# Substitutions in a nanobody against PRTRC system protein C

The nanobody covers a largely hydrophobic surface on PRTRC system protein C from Chloroflexota, where a β-strand lies beside short helices. Every structure and effect on binding described here is computed, and none has been measured.

Target sequence: MTDQTPNRVFKIGSVRIVEDASLAGKTPQEVQKLLAPLYPQIENATIREHTDEASGVTEITYHAAPGRKG

Starting nanobody (VHH): QVQLQESGGGLVQAGGSLRLSCAASGNTDNIDAMGWYRQAPGKEREFVAGIYSDGDLPYADSVKGRFTISRDNAKNTVYLQMNSLKPEDTAVYYCAVFARYSPGSPEIKIYWGQGTQVTVSS

Predicted structure:
Amino acid sequence: MTDQTPNRVFKIGSVRIVEDASLAGKTPQEVQKLLAPLYPQIENATIREHTDEASGVTEITYHAAPGRKG
Amino acid sequence: QVQLQESGGGLVQAGGSLRLSCAASGNTDNIDAMGWYRQAPGKEREFVAGIYSDGDLPYADSVKGRFTISRDNAKNTVYLQMNSLKPEDTAVYYCAVFARYSPGSPEIKIYWGQGTQVTVSS
Repeated sequence: MTDQTPNRVFKIGSVRIVEDASLAGKTPQEVQKLLAPLYPQIENATIREHTDEASGVTEITYHAAPGRKG
Repeated sequence: QVQLQESGGGLVQAGGSLRLSCAASGNTDNIDAMGWYRQAPGKEREFVAGIYSDGDLPYADSVKGRFTISRDNAKNTVYLQMNSLKPEDTAVYYCAVFARYSPGSPEIKIYWGQGTQVTVSS
């Protein structure tokens, strides 16, 4: 049996980007770099990972750091 | 589902210009952002320029001042004007569309074009 990793979802505020093949295998930090130009609130975000037990879906949450220094 | 048609790539000498186009069709009512990424052989796909639904126009640092993104809202078409091209701009350029699954949905799917080759010779 092949070991399949469930698709991930990348949460940015109220938006959730559903993983596709172009994001597969990338670390949350690599995805952050790819998406930050279109979602600048995540440029220096902290990252949380949570796997929902019922669905098996892993949510990668990018939480923007308030009051960041320049 | 969204279908993307890229055009405008080709071979150009360093210092030259090209204009890329990406037309979106199909289920286009829920597009949040459109833009361009590029991928050189053996490298990861990288962001080039985008246009967000609120009109924000982010650019990668490596192309600022040389590339201009624009959009024809009536046709769901985005353009990338590439000036002062350099050999390091050589890549397959991919159009990307960030579209919600339905109106008001928090979930976004990324749609990618087939890519158009840009080759800049020195």

Residues are numbered sequentially along each chain, without an antibody numbering scheme.

At the start, the binder's CDR3 runs along the target strand, with P106 and I108 making backbone hydrogen bonds to it. Binder F98 reaches target I17, L35, L38 and Y39, while framework residues Y37 and F47 cover target L34, P37 and L38. Each variant is made from and compared with the working design, the best so far.

## 1. I108T

Problem: Is I108T, in CDR3, expected to be affinity-enhancing or affinity-reducing?

Solution: It is expected to be reducing. Isoleucine rests against target V15 and I17 and makes backbone hydrogen bonds with R16 and V18. Threonine keeps the bonds and the I17 contact but loses V15, and binder Y101 loses its contact with target V18. A hydroxyl probably suits this nonpolar spot poorly, and I108 stays.

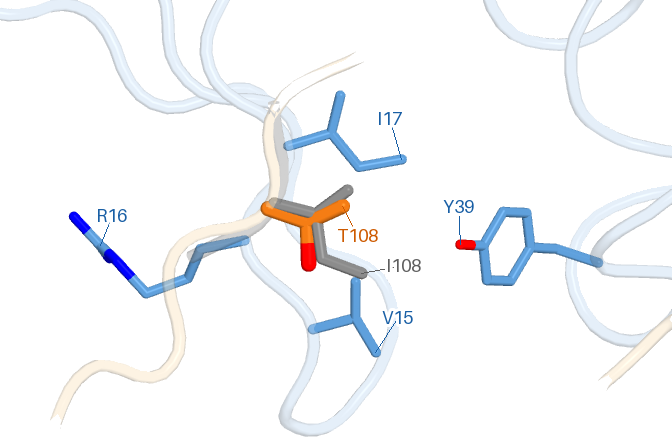
I108T is shown with the old side chain in gray, the new one in orange, and target V15, R16, I17 and Y39 in blue. Dashes in these pictures mark polar contacts in a single prediction; the text goes by what most predictions agree on, which may be fewer bonds.

## 2. P58M and I108D

Problem: If P58M in CDR2 and I108D in CDR3 were made, would binding suffer?

Solution: Yes, predicted binding suffers greatly, and both are discarded. Beforehand, P58 grazes target P37 and L38, and I108 sits on the strand. The variant cannot be placed reliably on the target, so its contacts are unknown. Burying a charged aspartate among hydrophobic residues is a plausible cause, though the substitutions are not tested separately.

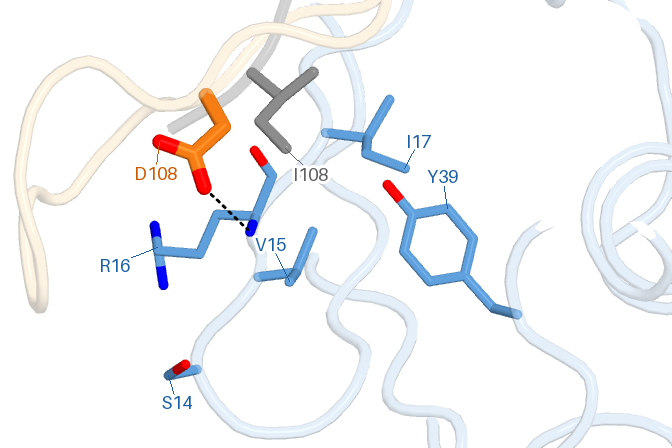
I108D is shown with target S14, V15, R16, I17 and Y39.

## 3. E107S and I108V

Problem: Does the CDR3 variant with E107S and I108V weaken or strengthen association with the target?

Solution: It is predicted to do neither. Valine preserves isoleucine's backbone bonds and its packing against target V15 and I17, suggesting that a smaller hydrophobic side chain suffices. Serine only brushes target R16 and V18, whereas glutamate lies against V18. Neither substitution is kept.

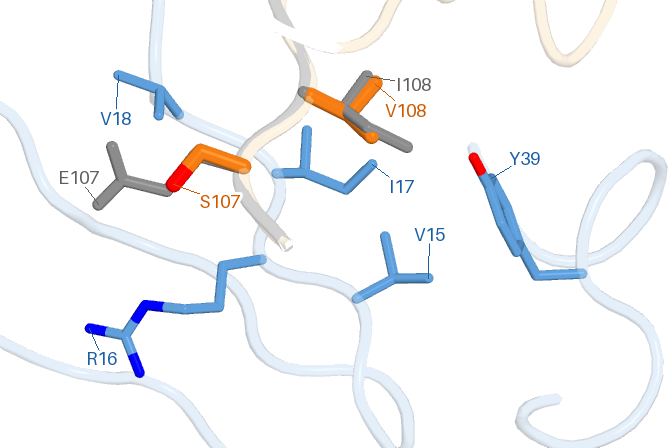
I108V and E107S appear with target V15, R16, I17, V18 and Y39.

## 4. P106Q

Problem: In what direction, if any, would P106Q in CDR3 move binding?

Solution: Predicted binding stays put. Glutamine trades proline's packing against target R16 for contact with S14, while binder E107 picks up R16. The backbone hydrogen bond to target R16 survives and may matter more than the side chain. P106 remains.

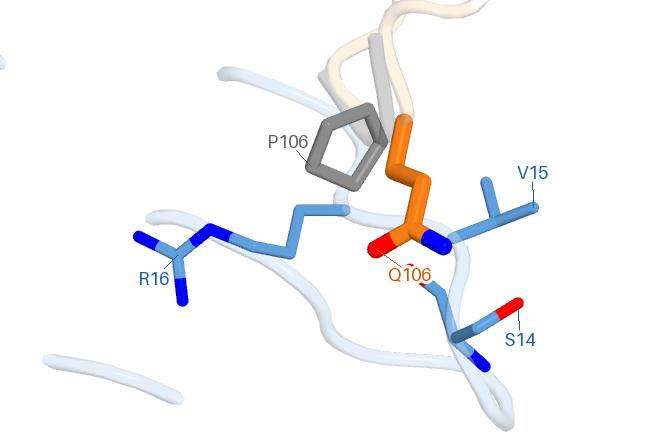
P106Q is shown beside target S14, V15 and R16.

## 5. P58R and E107Y

Problem: Are P58R in CDR2 and E107Y in CDR3 together expected to enhance or reduce affinity?

Solution: They are expected to enhance it, and both enter the working design. Glutamate at 107 contacts only target V18, while tyrosine lies against both R16 and V18. Arginine at 58, like proline, skims target P37 and L38, adding a light touch on P40. An aromatic ring covering more of the strand could explain the gain, but this variant cannot assign credit to either substitution.

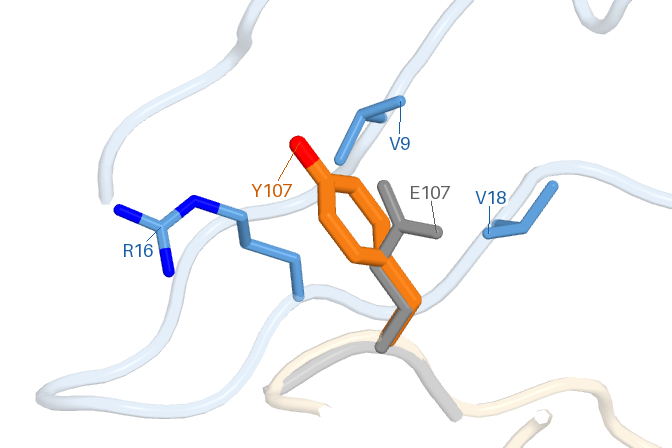
E107Y is shown with target V9, R16 and V18.

## 6. P106V

Problem: Would binding suffer if P106V were made in CDR3?

Solution: No, it is predicted to hold steady. Proline now offers only its backbone hydrogen bond to target R16. Valine keeps that bond and adds packing against target S14 and R16, apparently with little benefit from these polar neighbours. The working design is unchanged.

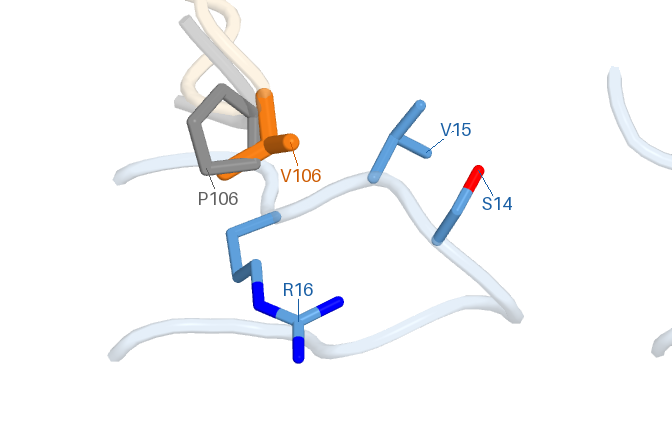
P106V appears with target S14, V15 and R16.

## 7. P106Q and I108L

Problem: Does combining P106Q and I108L in CDR3 weaken or strengthen the association?

Solution: The modelled association is about the same. Glutamine adds a further hydrogen bond to target R16, while leucine holds on to target V15 but gives up I17. Both positions keep their backbone bonds. Leucine seems an acceptable hydrophobic replacement, although a gain and a loss could be cancelling. Neither is carried forward.

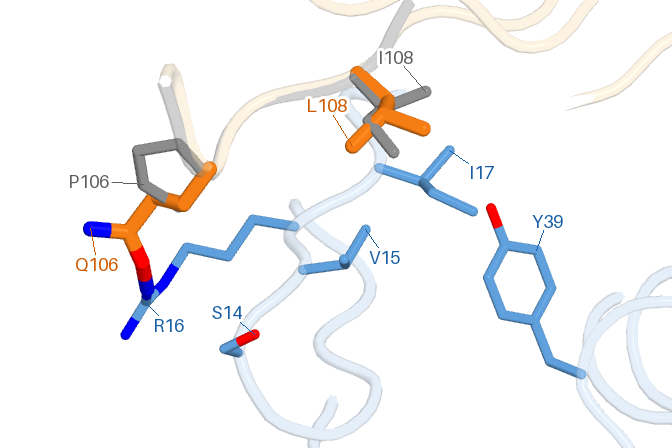
I108L and P106Q are shown with target S14, V15, R16, I17 and Y39.

## 8. A33I

Problem: Which way, if at all, would A33I in CDR1 move binding?

Solution: Predicted binding moves upward, and A33I joins the working design. Alanine makes no lasting contact with the target, whereas isoleucine reaches target L38 and Y39. Binder Y37 also gains contact with L38. The larger nonpolar side chain probably fills space left open beside this hydrophobic patch and shields it from water.

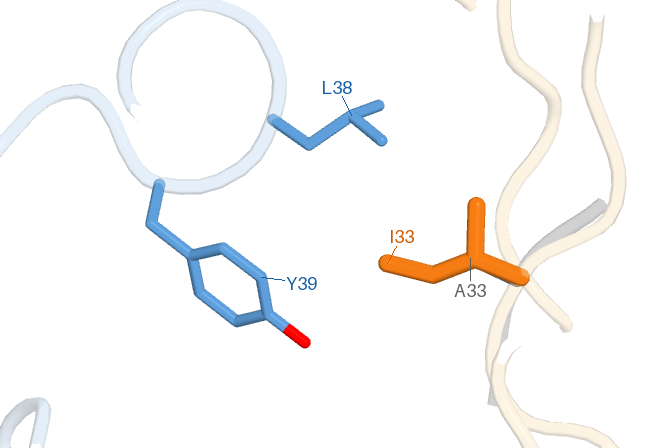
A33I is shown beside target L38 and Y39.

## 9. Y107L

Problem: Is Y107L, in CDR3, expected to raise or lower affinity?

Solution: It is expected to do neither. Leucine lies against target R16 and V18 just as tyrosine does. This suggests that the ring and hydroxyl are dispensable when another bulky side chain covers the same residues. Y107 is retained.

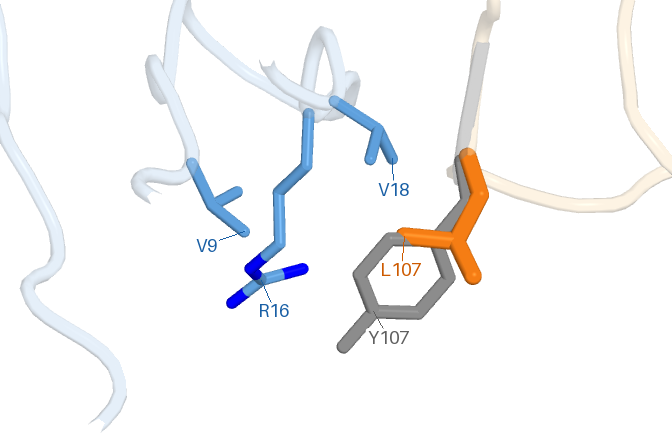
Y107L appears with target V9, R16 and V18.

## 10. Y52I and F98V

Problem: If Y52I in CDR2 and F98V in CDR3 were made, would binding suffer?

Solution: Yes, it is predicted to suffer, so neither is kept. Y52 rests on target L38 and hydrogen-bonds to its backbone; isoleucine contacts L38 and P40 but lacks the bond. F98 spans target I17, L35, L38 and Y39, while valine only just reaches the last two, although binder I110 gains contact with target L35. Losing the ring that bridges strand and helix is a likely cost, but Y52I may contribute.

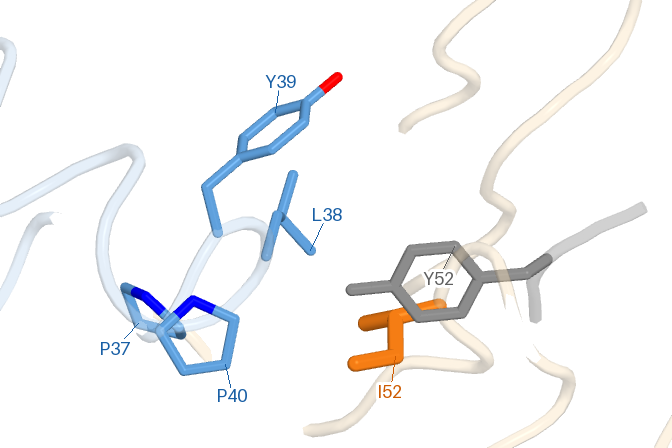
Y52I is shown with target P37, L38, Y39 and P40.

## 11. I108G

Problem: Does the CDR3 variant I108G weaken or strengthen the association?

Solution: It weakens the predicted association and is set aside. Glycine keeps the backbone bonds to target R16 and V18 but has no side chain to cover V15 and I17. Binder F98 gains target V15 while losing L35 and L38. Elsewhere, binder K109 meets target D20, binder I110 meets target L35, and binder E44 is no longer near the similarly charged target E30. These shifts apparently cannot make up for the missing hydrophobic side chain, and glycine's flexibility may add to the cost.

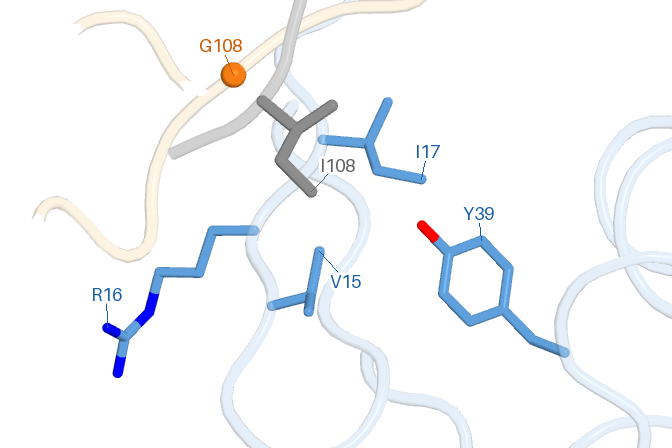
I108G is shown with target V15, R16, I17 and Y39.

## 12. R58S

Problem: In what direction, if any, would R58S in CDR2 shift binding?

Solution: Computed binding shows no clear shift. In the current working design arginine leans on target P40, while serine instead hydrogen-bonds to the backbone of target P37. Neither length nor positive charge seems necessary here. R58 stays.

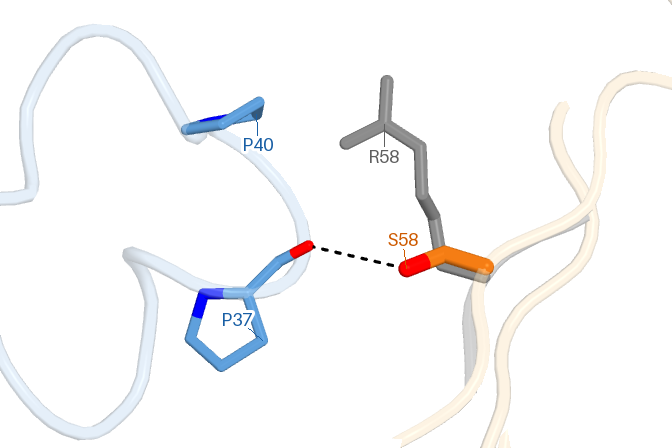
R58S appears beside target P37 and P40.

## 13. F98L and I108Q

Problem: Is the CDR3 pair F98L and I108Q expected to be affinity-enhancing or affinity-reducing?

Solution: It is expected to be reducing, and both are dropped. Leucine retains phenylalanine's contacts with target I17 and Y39 but loses L35 and L38. Glutamine keeps the backbone bonds and target V15, loses I17, and adds a hydrogen bond to Y39. The cost may come from poorer coverage of the helix, from a polar amide in a hydrophobic site, or from both.

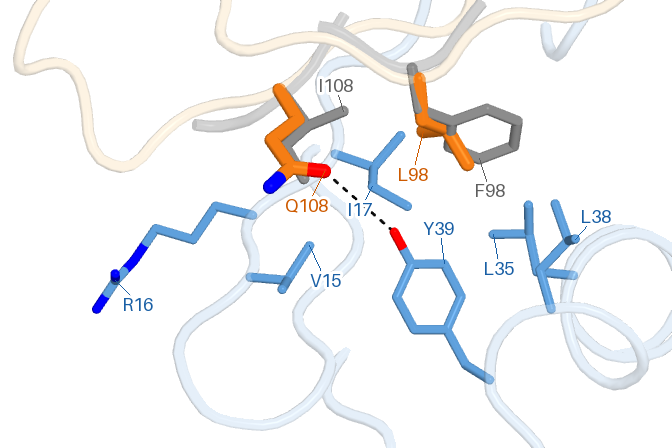
I108Q and F98L are shown with target V15, R16, I17, L35, L38 and Y39.

## 14. Y52F

Problem: Would binding suffer with Y52F in CDR2?

Solution: No, modelled binding holds steady. Phenylalanine loses tyrosine's hydrogen bond to the backbone of target L38 but still rests against that residue. The bond therefore seems to add little, perhaps because water can satisfy the same groups. The working design keeps Y52.

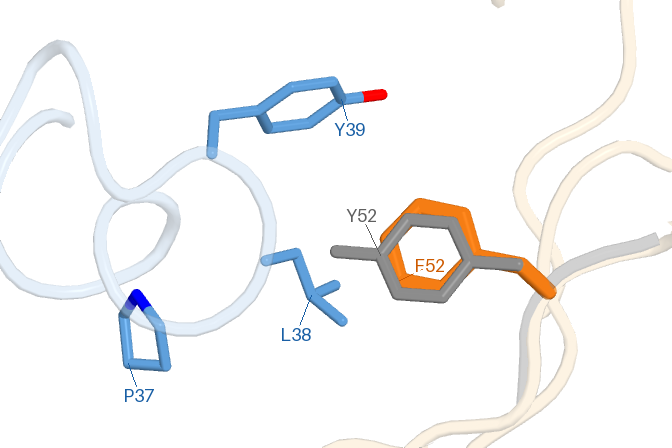
Y52F is shown with target P37, L38 and Y39.

## 15. P106A

Problem: Does P106A in CDR3 loosen or tighten the association?

Solution: It is predicted to do neither. Alanine makes the same backbone bond to target R16 as proline, and binder R58 loses contact with target P40 at no evident cost. As with glutamine and valine, the result suggests that position 106 works mainly through its backbone. P106 stays.

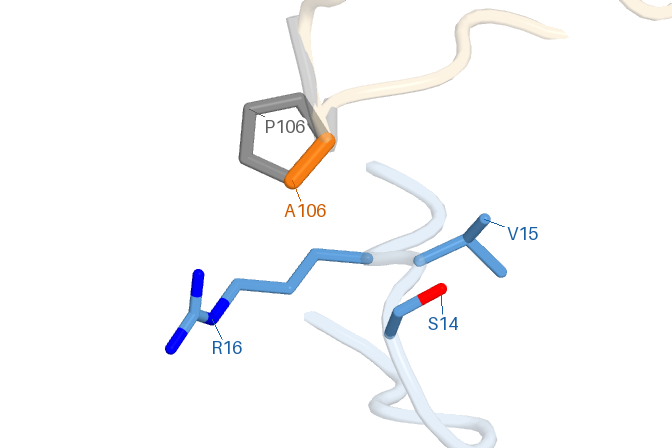
P106A appears with target S14, V15 and R16.

## 16. R58A and Y101L

Problem: In what direction, if any, would R58A in CDR2 and Y101L in CDR3 move binding?

Solution: Predicted binding stays about where it is. Alanine gives up arginine's contact with target P40 and only grazes P37 and L38. Y101 lies against target V18, whereas leucine finds no stable partner. Both lost contacts appear to be peripheral, and neither substitution is adopted.

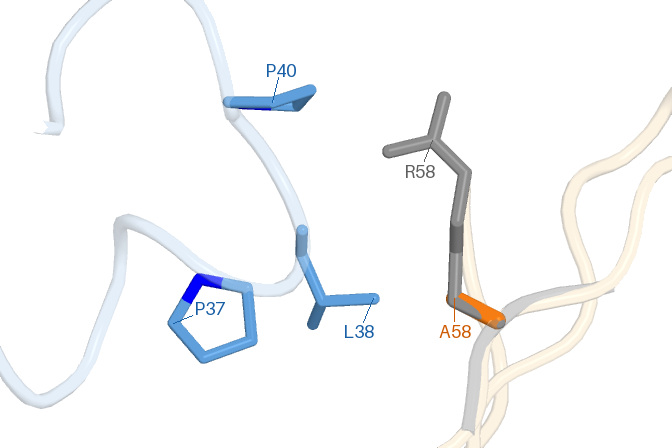
R58A is shown with target P37, L38 and P40.

## The final design and what the target wants

The best design overall carries A33I, P58R and E107Y. It is predicted to bind far better than the starting nanobody, and its interface is modelled with confidence.

Final sequence: QVQLQESGGGLVQAGGSLRLSCAASGNTDNIDIMGWYRQAPGKEREFVAGIYSDGDLRYADSVKGRFTISRDNAKNTVYLQMNSLKPEDTAVYYCAVFARYSPGSPYIKIYWGQGTQVTVSS

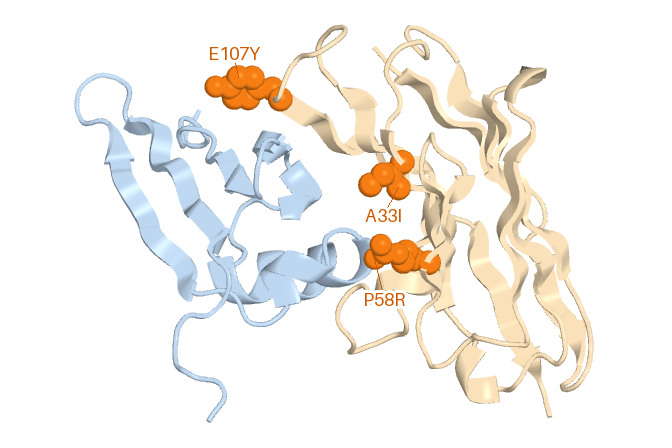
The whole final complex is shown with the target in pale blue, the binder in pale orange, and the side chains that differ from the start as orange spheres.

The predictions favor a binder that pairs its CDR3 backbone with target R16 and V18 and covers the neighbouring hydrophobic surface. Binder position 108 suits an aliphatic side chain: isoleucine, or valine or leucine as seen in paired substitutions. Isoleucine at 33 improves on alanine, probably by reaching target L38 and Y39. Phenylalanine at 98 links strand and helix, though its replacements are seen only alongside other substitutions. Binder Y37, F47, I110 and W112 also form part of the interface but are never varied.

Position 107 accepts tyrosine or leucine over target R16 and V18, and position 52 accepts tyrosine or phenylalanine against target L38. Positions 58 and 106 tolerate varied side chains, and 101 tolerates leucine. The predictions argue against glycine or a polar or charged residue at 108 and, less certainly, against shrinking F98. Overall, they favor preserving hydrophobic coverage of target V15, I17, L35, L38 and Y39 over adding side-chain hydrogen bonds.